# Nanobody substitutions against a bacterial methyltransferase

A leucine closes the target chain, placing a hydrophobic side chain right beside the polar chain terminus. The target is a methyltransferase from the Terrabacteria group, possibly just one domain of it, and the binder is a 117-residue nanobody.

Target sequence: MNNKVCVDLIVPSVEERYNVFIPVNKKTIEIIFLLNKAINDMTDGNFLISEHLSLINADTGAIYNVDNTFLENKILNGTKLILL

Starting binder: QVQLQESGGGLVQAGGSLRLSCKASGIAPKFYTKTWYRQAPGKERELVALIWGDVQWPTVDSVKGRFTISRDNVQNTVYLEMNNLKPEDTAVYYCNAKYGQRADYYWGQGTQVTVSS

In silico complex, binder last:
């Protein structure tokens, strides 16, 4: 069983889409922190690091519980996510 | 001072249409992500549609093909056109504006949409 999922990440603030591999056993709040840092690095600081971001399922509109792991939130390969 | 005012909610029969408006004051329209959310009783709030700058993101699956988000920058207003309404669309609809990734975000008070069968 893979312990990672590949997701499509939409980041409206920088008008970008990324494919990212995420460990399923990390809490969503930890993943948001790592995404914050990674995107800040990739945009040479144009994406500002924030404590106020959420992950939202782009197909259903569900706002994920940040205290759940990706596995507990049932996020699968190919899931489209919005970081907003 | 930033304010968002939703309007256009009400009672409508299934198959009907409504147009929600979110008029903003105190913010420039091009620099904020504007989002429609809805919350039905006993359920969690969910994103319905979003628009940022001139980019429209697809509506979520449950409303795809029925709801359209648009904006009028002259009036600083964002619209949600809701067609072929179903009882499951019954909810309070909220407008939200968020400036990039900053803590500056604003909510309207919500507008009730009730769809009778």
């Amino acid at each position: 069983m893979n312990n990672k999922v590949c997701v499509d990440l939409i980041v409206p603030s920088v008008e970008e889409r990324y494919n990212v591999f995420i460990p399923v056993n990390k809490k969503t709040i930890e993943i948001i922190f790592l995404l914050n840092k990674a995107i800040n690095d990739m945009t040479d600081g144009n994406f500002l690091i924030s404590e106020h971001l959420s992950l939202i399922n782009a197909d259903t509109g569900a706002i994920y519980n940040v205290d759940n792991t990706f596995l507990e939130n049932k996020i699968l390969n190919g899931t489209k996510l919005i970081l907003l | 001072q930033v304010q968002l005012q939703e309007s256009g909610g009400g009672l409508v029969q299934a198959g009907g249409s409504l147009r929600l408006s979110c008029k903003a004051s105190g913010i420039a329209p091009k620099f904020y992500t504007k989002t429609w959310y809805r919350q039905a009783p006993g359920k969690e709030r969910e994103l319905v549609a979003l628009i940022w700058g001139d980019v429209q993101w697809p509506t979520v699956d449950s409303v795809k093909g029925r709801f359209t988000i648009s904006r009028d920058n002259v009036q600083n207003t964002v619209y949600l056109e809701m067609n072929n309404l179903k009882p499951e669309d019954t909810a309070v609809y909220y407008c939200n504006a968020k400036y990039g990734q900053r803590a500056d975000y604003y909510w309207g008070q919500g507008t009730q949409v009730t769809v009778s069968s």

All structures and binding outcomes here are computational predictions, not measurements. Numbering runs sequentially along each chain and follows no antibody scheme. Each round makes substitutions in the template, the best binder so far.

## Round 1: T35→N, Q101→T, A103→S

Small polar side chains go into CDR1 at position 35 and CDR3 at 101 and 103. The starting binder has no reliable pose, so the old contacts are unknown. Predicted affinity versus the template is lower. The variant cannot be placed reliably either, leaving the drop unexplained, and the starting binder stays.

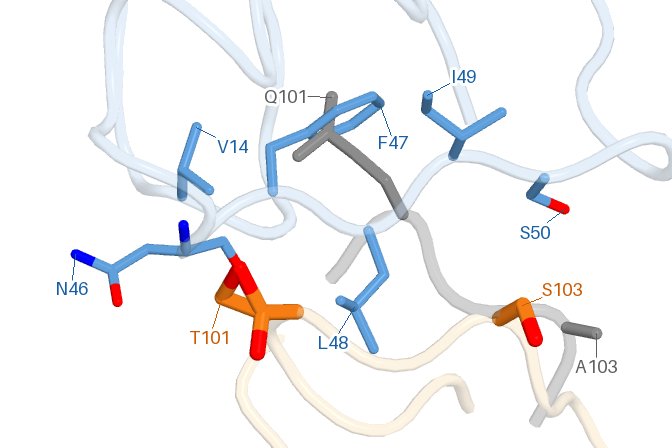
Q101→T and A103→S near target N46, F47 and L48, with the old binder laid onto the new pose (old side chains gray, new ones orange, target residues blue). The close-ups each come from a single predicted structure, whose polar contacts are dashed; the text follows the consensus of the predictions, so the two can differ.

## Round 2: D54→R

CDR2 residue D54, whose contacts are likewise unknown, goes from negative to positive. This variant is predicted to bind more tightly than the template and replaces it. A pose now emerges, although R54 has no lasting contact with the target. Longer-range electrostatics may be responsible, since CDR2 lies near the target's acidic E15.

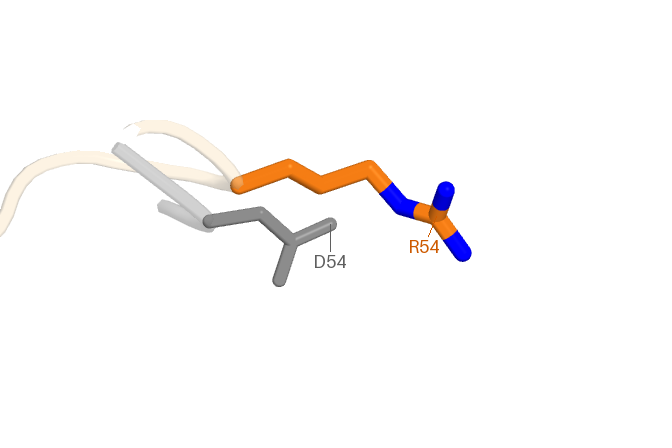
D54→R, with no target residue near enough to draw.

## Round 3: G53→R, G100→Q, A103→L

Three small residues grow. G53 in CDR2 has no steady partner, while in CDR3 G100 grazes target S13 and A103 rests on target H52. With these substitutions, the binder is expected to bind more tightly, and all three carry forward.

R53 just reaches target E15. Q100 lies against target S13 and F47 and hydrogen-bonds to the backbone of target L48, whose side chain meets binder L103. Elsewhere, binder L50 settles on target P12, and binder Y105 bonds to target S50. Binder Q101 leaves target F47 and L48 and moves its bond from the side chain of target S13 to its backbone. An amide satisfying exposed backbone beside a leucine pair plausibly anchors CDR3, but no single substitution can be credited.

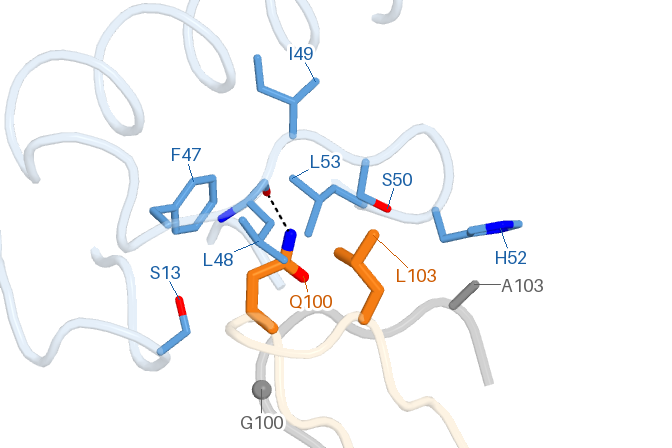
G100→Q and A103→L beside target S13, F47, L48 and H52.

## Round 4: Q101→R

Q101 in CDR3 touches target N46 and hydrogen-bonds to the backbone of target S13. In a word, the prediction for Q101→R is better, and it joins the template.

R101 stays against target N46 and now bonds to it instead. Binder W57 loses target R17, and binder Q100 loses target S13. Arginine's reach and hydrogen-bond donors may suit the asparagine well enough to outweigh these losses.

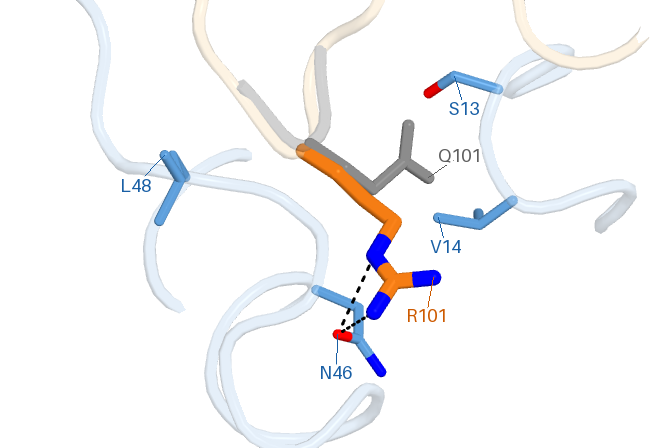
Q101→R with target S13, V14, N46 and L48.

## Round 5: Y105→E

Y105 in CDR3 hydrogen-bonds to target S50 and leans on target H52. Set against the template, the glutamate variant is about equal in computed binding, and the template is unchanged.

E105 finds no steady partner, and binder T33 comes away from target L84. The contacts do not explain why these losses cost so little.

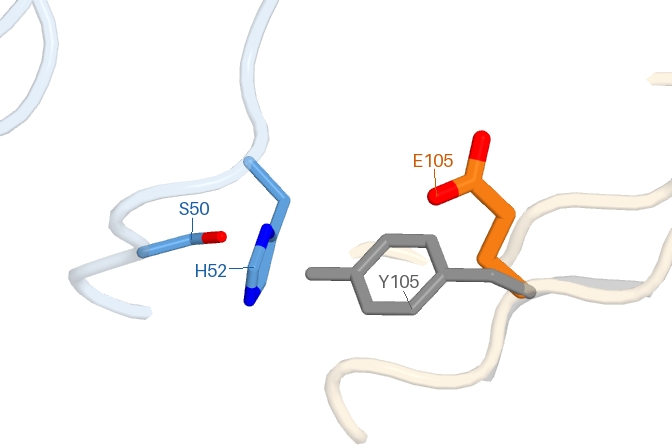
Y105→E with target S50 and H52.

## Round 6: T33→F

T33 in CDR1, which sits against the target's terminal L84, becomes a phenylalanine. Modelled affinity versus the template is far lower, so threonine stays.

F33 still touches target L84, and CDR3 gains packing on target L48 and S50. However, binder V60 leaves target D59, binder Q100 leaves target F47, and binder R101 loses its bond to target N46. Such scattered changes suggest that the ring shifts the whole binder.

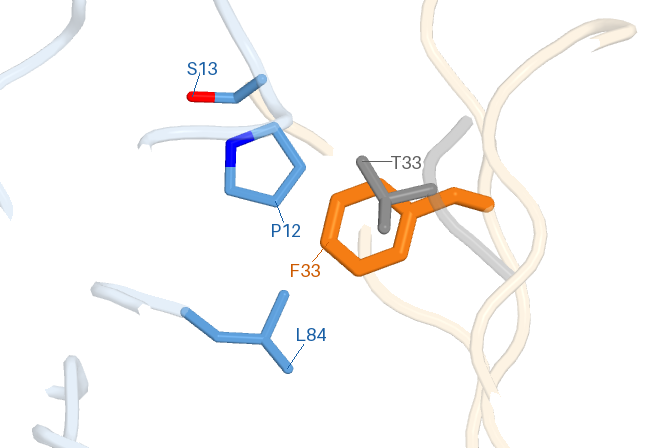
T33→F among target P12, S13 and L84.

## Round 7: R53→L

R53 in CDR2 forms a salt bridge with target E15 in the current template. The leucine variant is predicted to bind about as tightly, and R53 is retained.

L53 only brushes target E15. The salt bridge seems to add little, perhaps because water solvates the separate charges about as well.

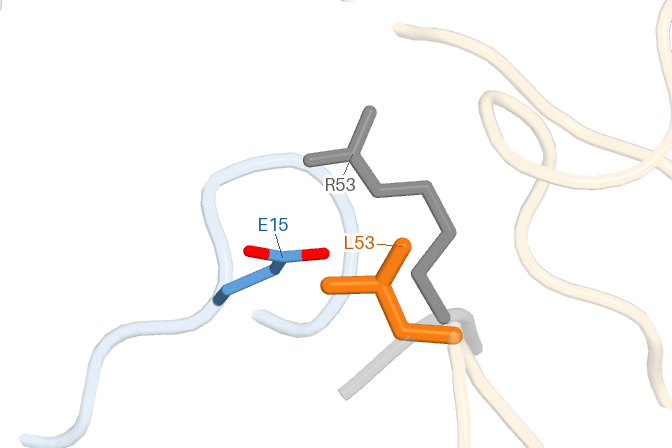
R53→L beside target E15.

## Round 8: T33→S, L50→R, R53→M

T33 touches target L84, L50 in CDR2 covers target P12 and I82, and R53 pairs with target E15. With all three replaced, the binder is expected to bind far less tightly, and the set is dropped.

No reliable pose remains. Forcing arginine's charge onto the nonpolar patch under position 50 is a plausible cause, though it is not tested alone.

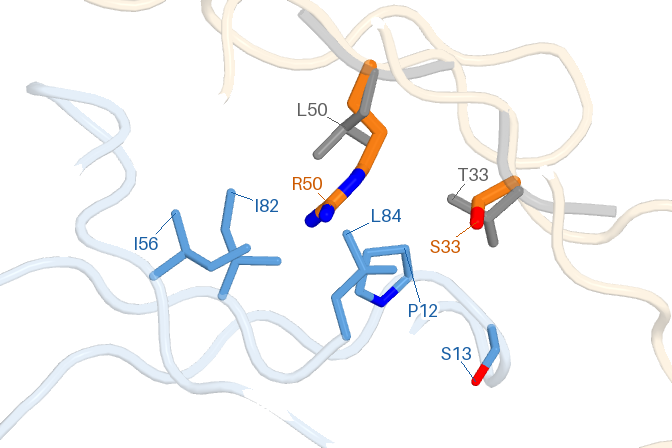
L50→R and T33→S near target P12, I82 and L84, with the variant laid onto the earlier design's pose.

## Round 9: R54→N, L103→V, Y105→V

R54 has no steady partner, L103 meets target L48, and Y105 engages target S50 and H52. The one-word summary of this prediction is worse, and the template holds.

N54 also lacks a partner, both valines merely skim target H52, and binder Q100 loses target F47. Shorter side chains may support CDR3 less well, but the charge lost at 54 could also matter.

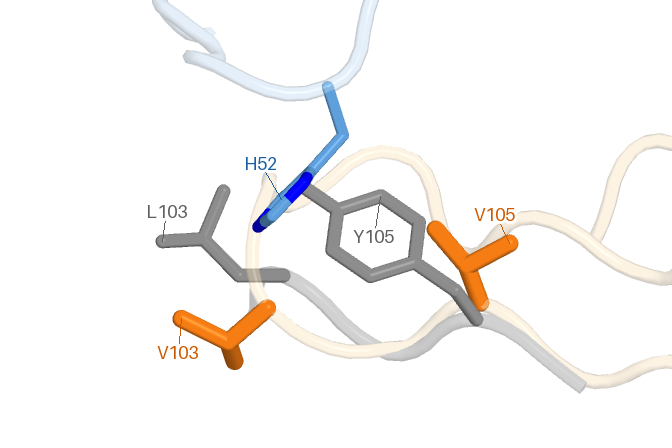
L103→V and Y105→V near target H52, with the old binder laid onto the new pose.

## Round 10: W52→Q, R101→V, L103→V

W52 in CDR2 spreads over target P12, S13 and E15, while R101 bonds to target N46 and L103 touches target L48. Following these substitutions, the binder is predicted to bind less tightly, so none is kept.

Q52 retains only target P12. V101 moves to target L48 and V103 to target H52, while binder Y105 loses its bond to target S50. CDR3 appears to slide along the target loop, although the cost cannot be divided among the substitutions.

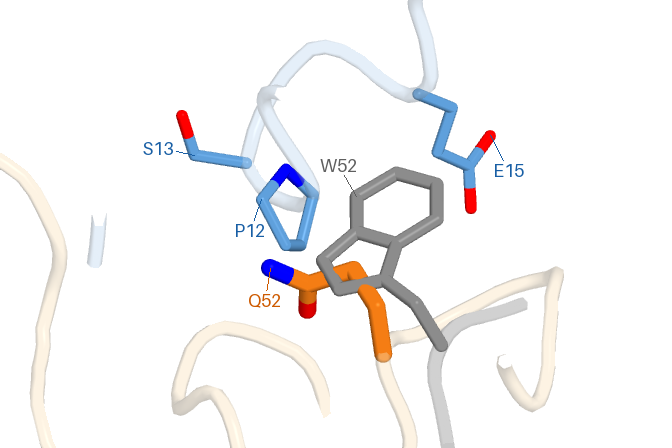
W52→Q with target P12, S13 and E15.

## Round 11: Y105→S

Serine keeps a hydroxyl but removes the ring with which Y105 reaches target S50 and H52. Compared with the template, its computed binding is far inferior, and tyrosine stays.

S105 makes no lasting contact, and binder R101 loses its bond to target N46. Glutamate gives up the same local contacts without penalty, so the difference may lie in how the rest of CDR3 responds.

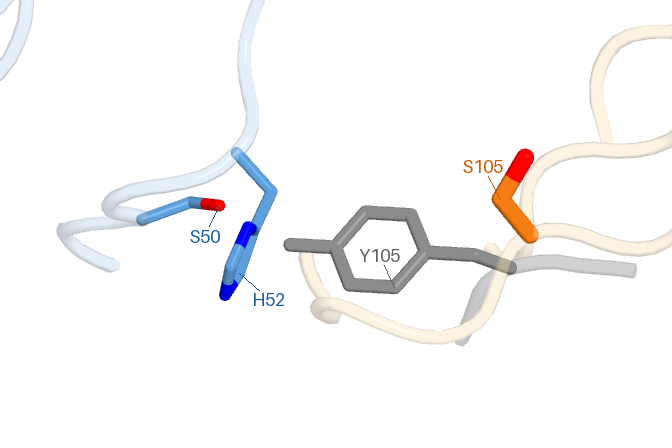
Y105→S with target S50 and H52.

## Round 12: T33→A, T35→Y, Q100→N

T33 rests on target L84, which T35 only grazes. Q100 lies on target F47 and bonds to the backbone of target L48 through both its main chain and side chain. The variant's predicted affinity is much lower, and it is set aside.

Y35 takes over target L84, but A33 and N100 have no steady partners. Binder L103 loses target L48, and binder Y105 loses its bond to target S50. Asparagine may be too short to reach the target backbone, or the bulky tyrosine may hold the surfaces apart.

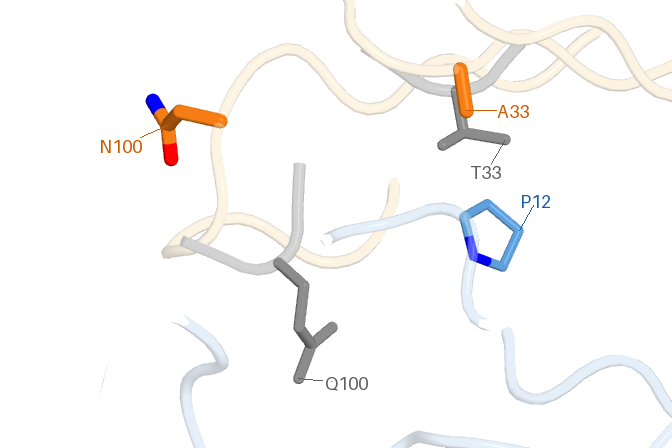
Q100→N and T33→A near target P12, with the old binder laid onto the new pose.

## Round 13: T33→W

The largest side chain replaces T33, next to target L84. This variant is modelled as binding far less tightly than the template and is not kept.

W33 lies on target P12 instead. Binder K98 loses its packing and backbone bond with target L84, which binder Y105 picks up, and binder Q100 leaves target F47. As with phenylalanine, there seems to be no room for a ring unless the interface rearranges.

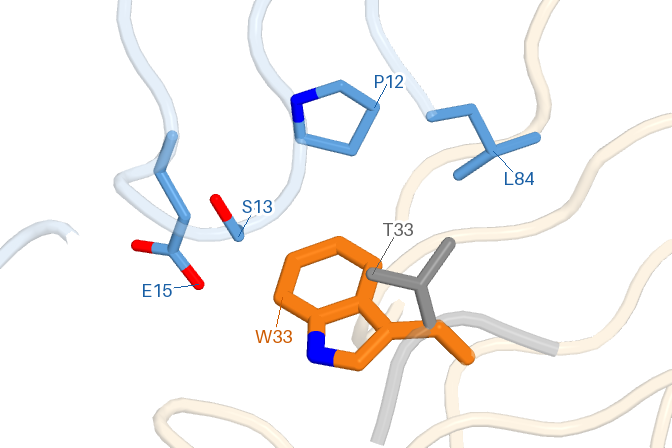
T33→W among target P12, S13, E15 and L84.

## Round 14: Y105→H

A smaller, more polar ring replaces Y105, the partner of target S50 and H52. With Y105→H, the binder is expected to bind much less tightly, so the template stands.

H105 turns to target L84, while binder Q100 loses target F47 and its side-chain bond to the backbone of target L48. Histidine and serine both disturb other CDR3 contacts where glutamate does not, which may account for the different outcomes.

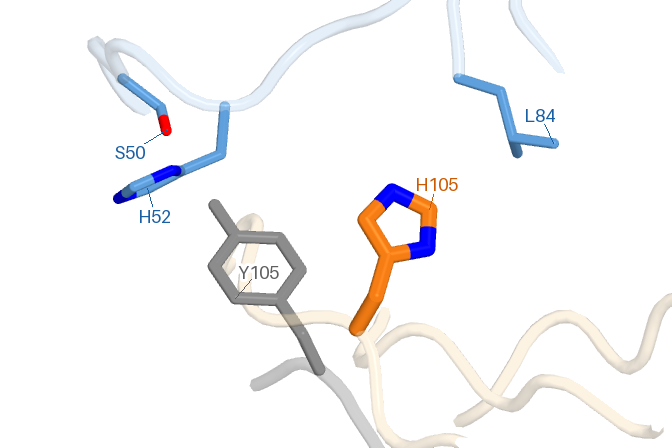
Y105→H with target S50, H52 and L84.

## Round 15: Q100→S, R101→L, L103→Y

These CDR3 positions together hold target N46, F47 and L48. Put briefly, the predicted result is far worse, and all three substitutions are discarded.

S100 bonds to target S13, and L101 covers target F47 and L48. Y103 bonds to the backbone of target I49 and lies over target S50 and H52, while binder Y105 loses its own bond to that serine. The new contacts apparently cannot replace the hydrogen bonds to target N46 and the L48 backbone.

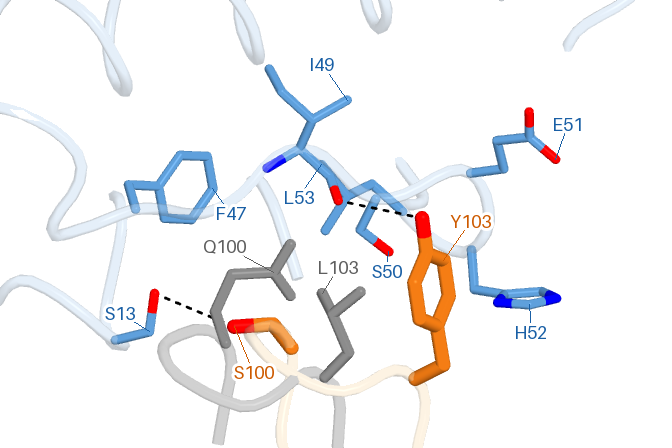
L103→Y and Q100→S near target S13, F47, I49, S50 and H52.

## Round 16: T35→L, W57→N, R101→I

T35 skims target L84, W57 in CDR2 covers target I10 and P12, and R101 bonds to target N46. After these substitutions, the binder is predicted to bind far less tightly, and the template is unchanged.

L35 meets target L84, I101 touches target V14 and N46 without a hydrogen bond, and N57 has no steady partner. Binder W52 gains target I10, but binder T33 and L50 lose target L84 and P12 respectively. Reduced hydrophobic cover and the missing bond could both contribute.

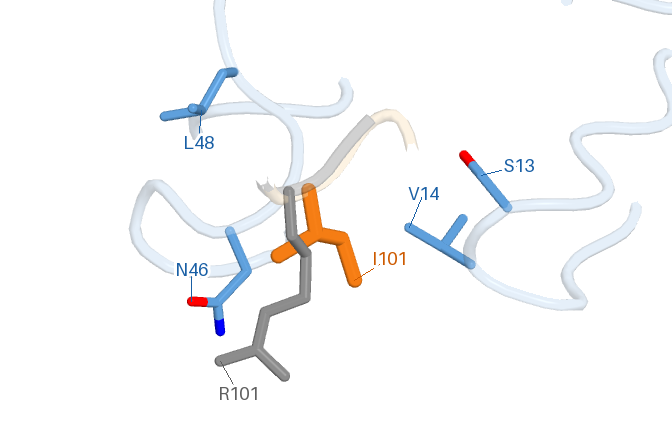
R101→I with target S13, V14, N46 and L48.

## Round 17: R54→K

Lysine preserves the charge of R54, which has no steady target contact. Against the template, its modelled binding is essentially indistinguishable, and arginine remains.

K54 has no partner either, consistent with charge mattering more than shape here.

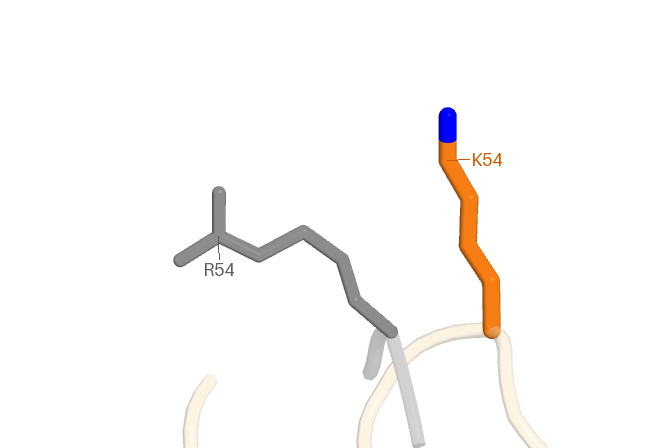
R54→K, with the old binder laid onto the new pose and no target residue near enough to draw.

## Round 18: P58→I

P58 in CDR2 makes no lasting contact with the target. With isoleucine, predicted affinity is higher, and this variant becomes the template.

I58 nestles against target I10 and I82. Binder W52 replaces binder W57 on target I10 and leaves target E15, while binder Q100 gains target L53. The branched side chain probably fills out the hydrophobic patch, and removing proline may also free the backbone.

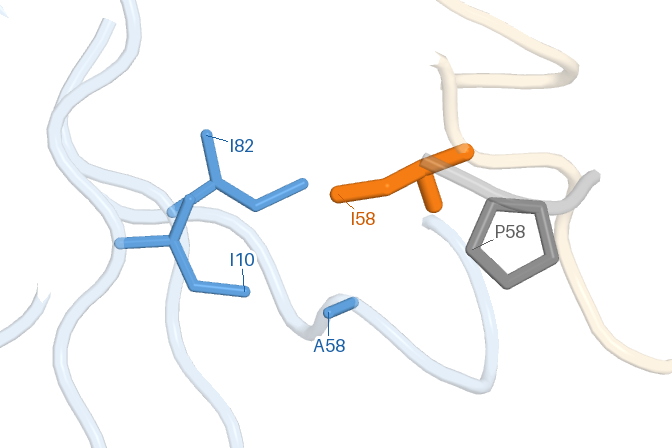
P58→I with target I10, A58 and I82.

## Round 19: W52→T

W52, now lying on target I10 and P12, shrinks to threonine. The variant is predicted to bind more tightly than the template and is carried forward.

T52 keeps target P12 and both touches and hydrogen-bonds to target E15. Binder R54 and Q56 close in on that glutamate, R54 bonding through its backbone. Binder R53 gives up its salt bridge, and binder T33 loses target L84. A small hydroxyl-bearing residue seems to let CDR2 gather around the carboxylate, which the longer glutamine in round 10 does not engage.

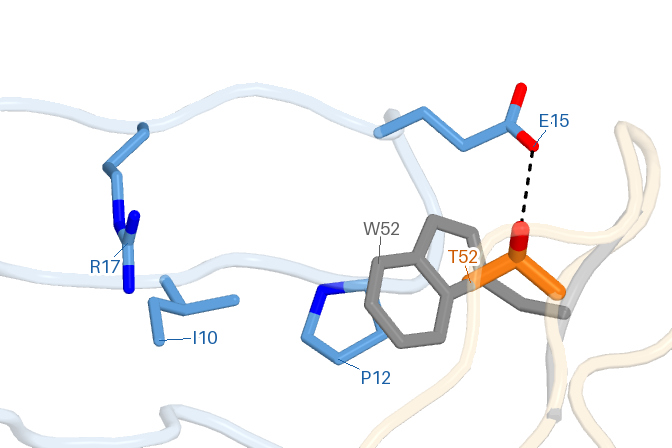
W52→T with target I10, P12, E15 and R17.

## The final design

The round 19 template is the best overall, with far better predicted binding than the start and a confidently modelled interface. It carries W52→T, G53→R, D54→R, P58→I, G100→Q, Q101→R and A103→L.

Final binder: QVQLQESGGGLVQAGGSLRLSCKASGIAPKFYTKTWYRQAPGKERELVALITRRVQWITVDSVKGRFTISRDNVQNTVYLEMNNLKPEDTAVYYCNAKYQRRLDYYWGQGTQVTVSS

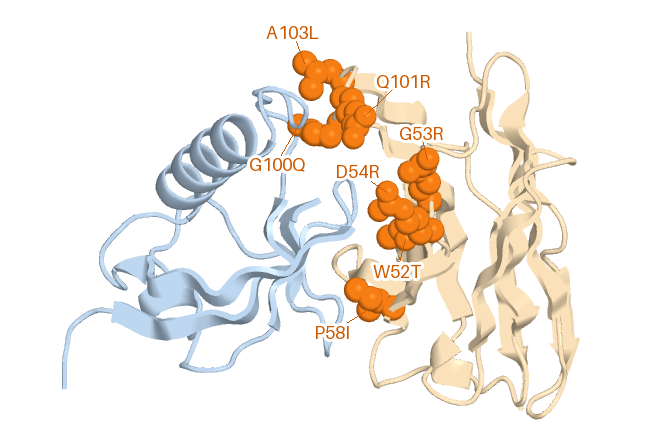
The final complex, with the target pale blue, the binder pale orange and side chains that differ from the start as orange spheres.

## What this target wants

In CDR2, the predictions favor aliphatic side chains at 50 and 58 over target I10, P12 and I82. Beside them, they favor a small hydrogen-bonding residue at 52 facing target E15, and a positive charge at 54, which ends up salt-bridged to that glutamate.

In CDR3, they favor Q100 reaching target F47 and the backbone of target L48, R101 against target N46, and L103 on target L48. Of these, only R101 is tested alone. Binder K98 bonds to the backbones of target H52 and L84, and framework residues Y37, L47, V60 and D61 meet the target stretch from I56 to I63, though none of these is varied.

The predictions disfavor large rings at binder position 33, and serine or histidine in place of Y105, although glutamate is tolerated there. Combinations that put a charge at 50 or shorten Q100 also fare poorly. Added contacts alone are no guide, since several of the weakest predicted binders gain packing while loosening CDR3's hold on the target loop from N46 to L48.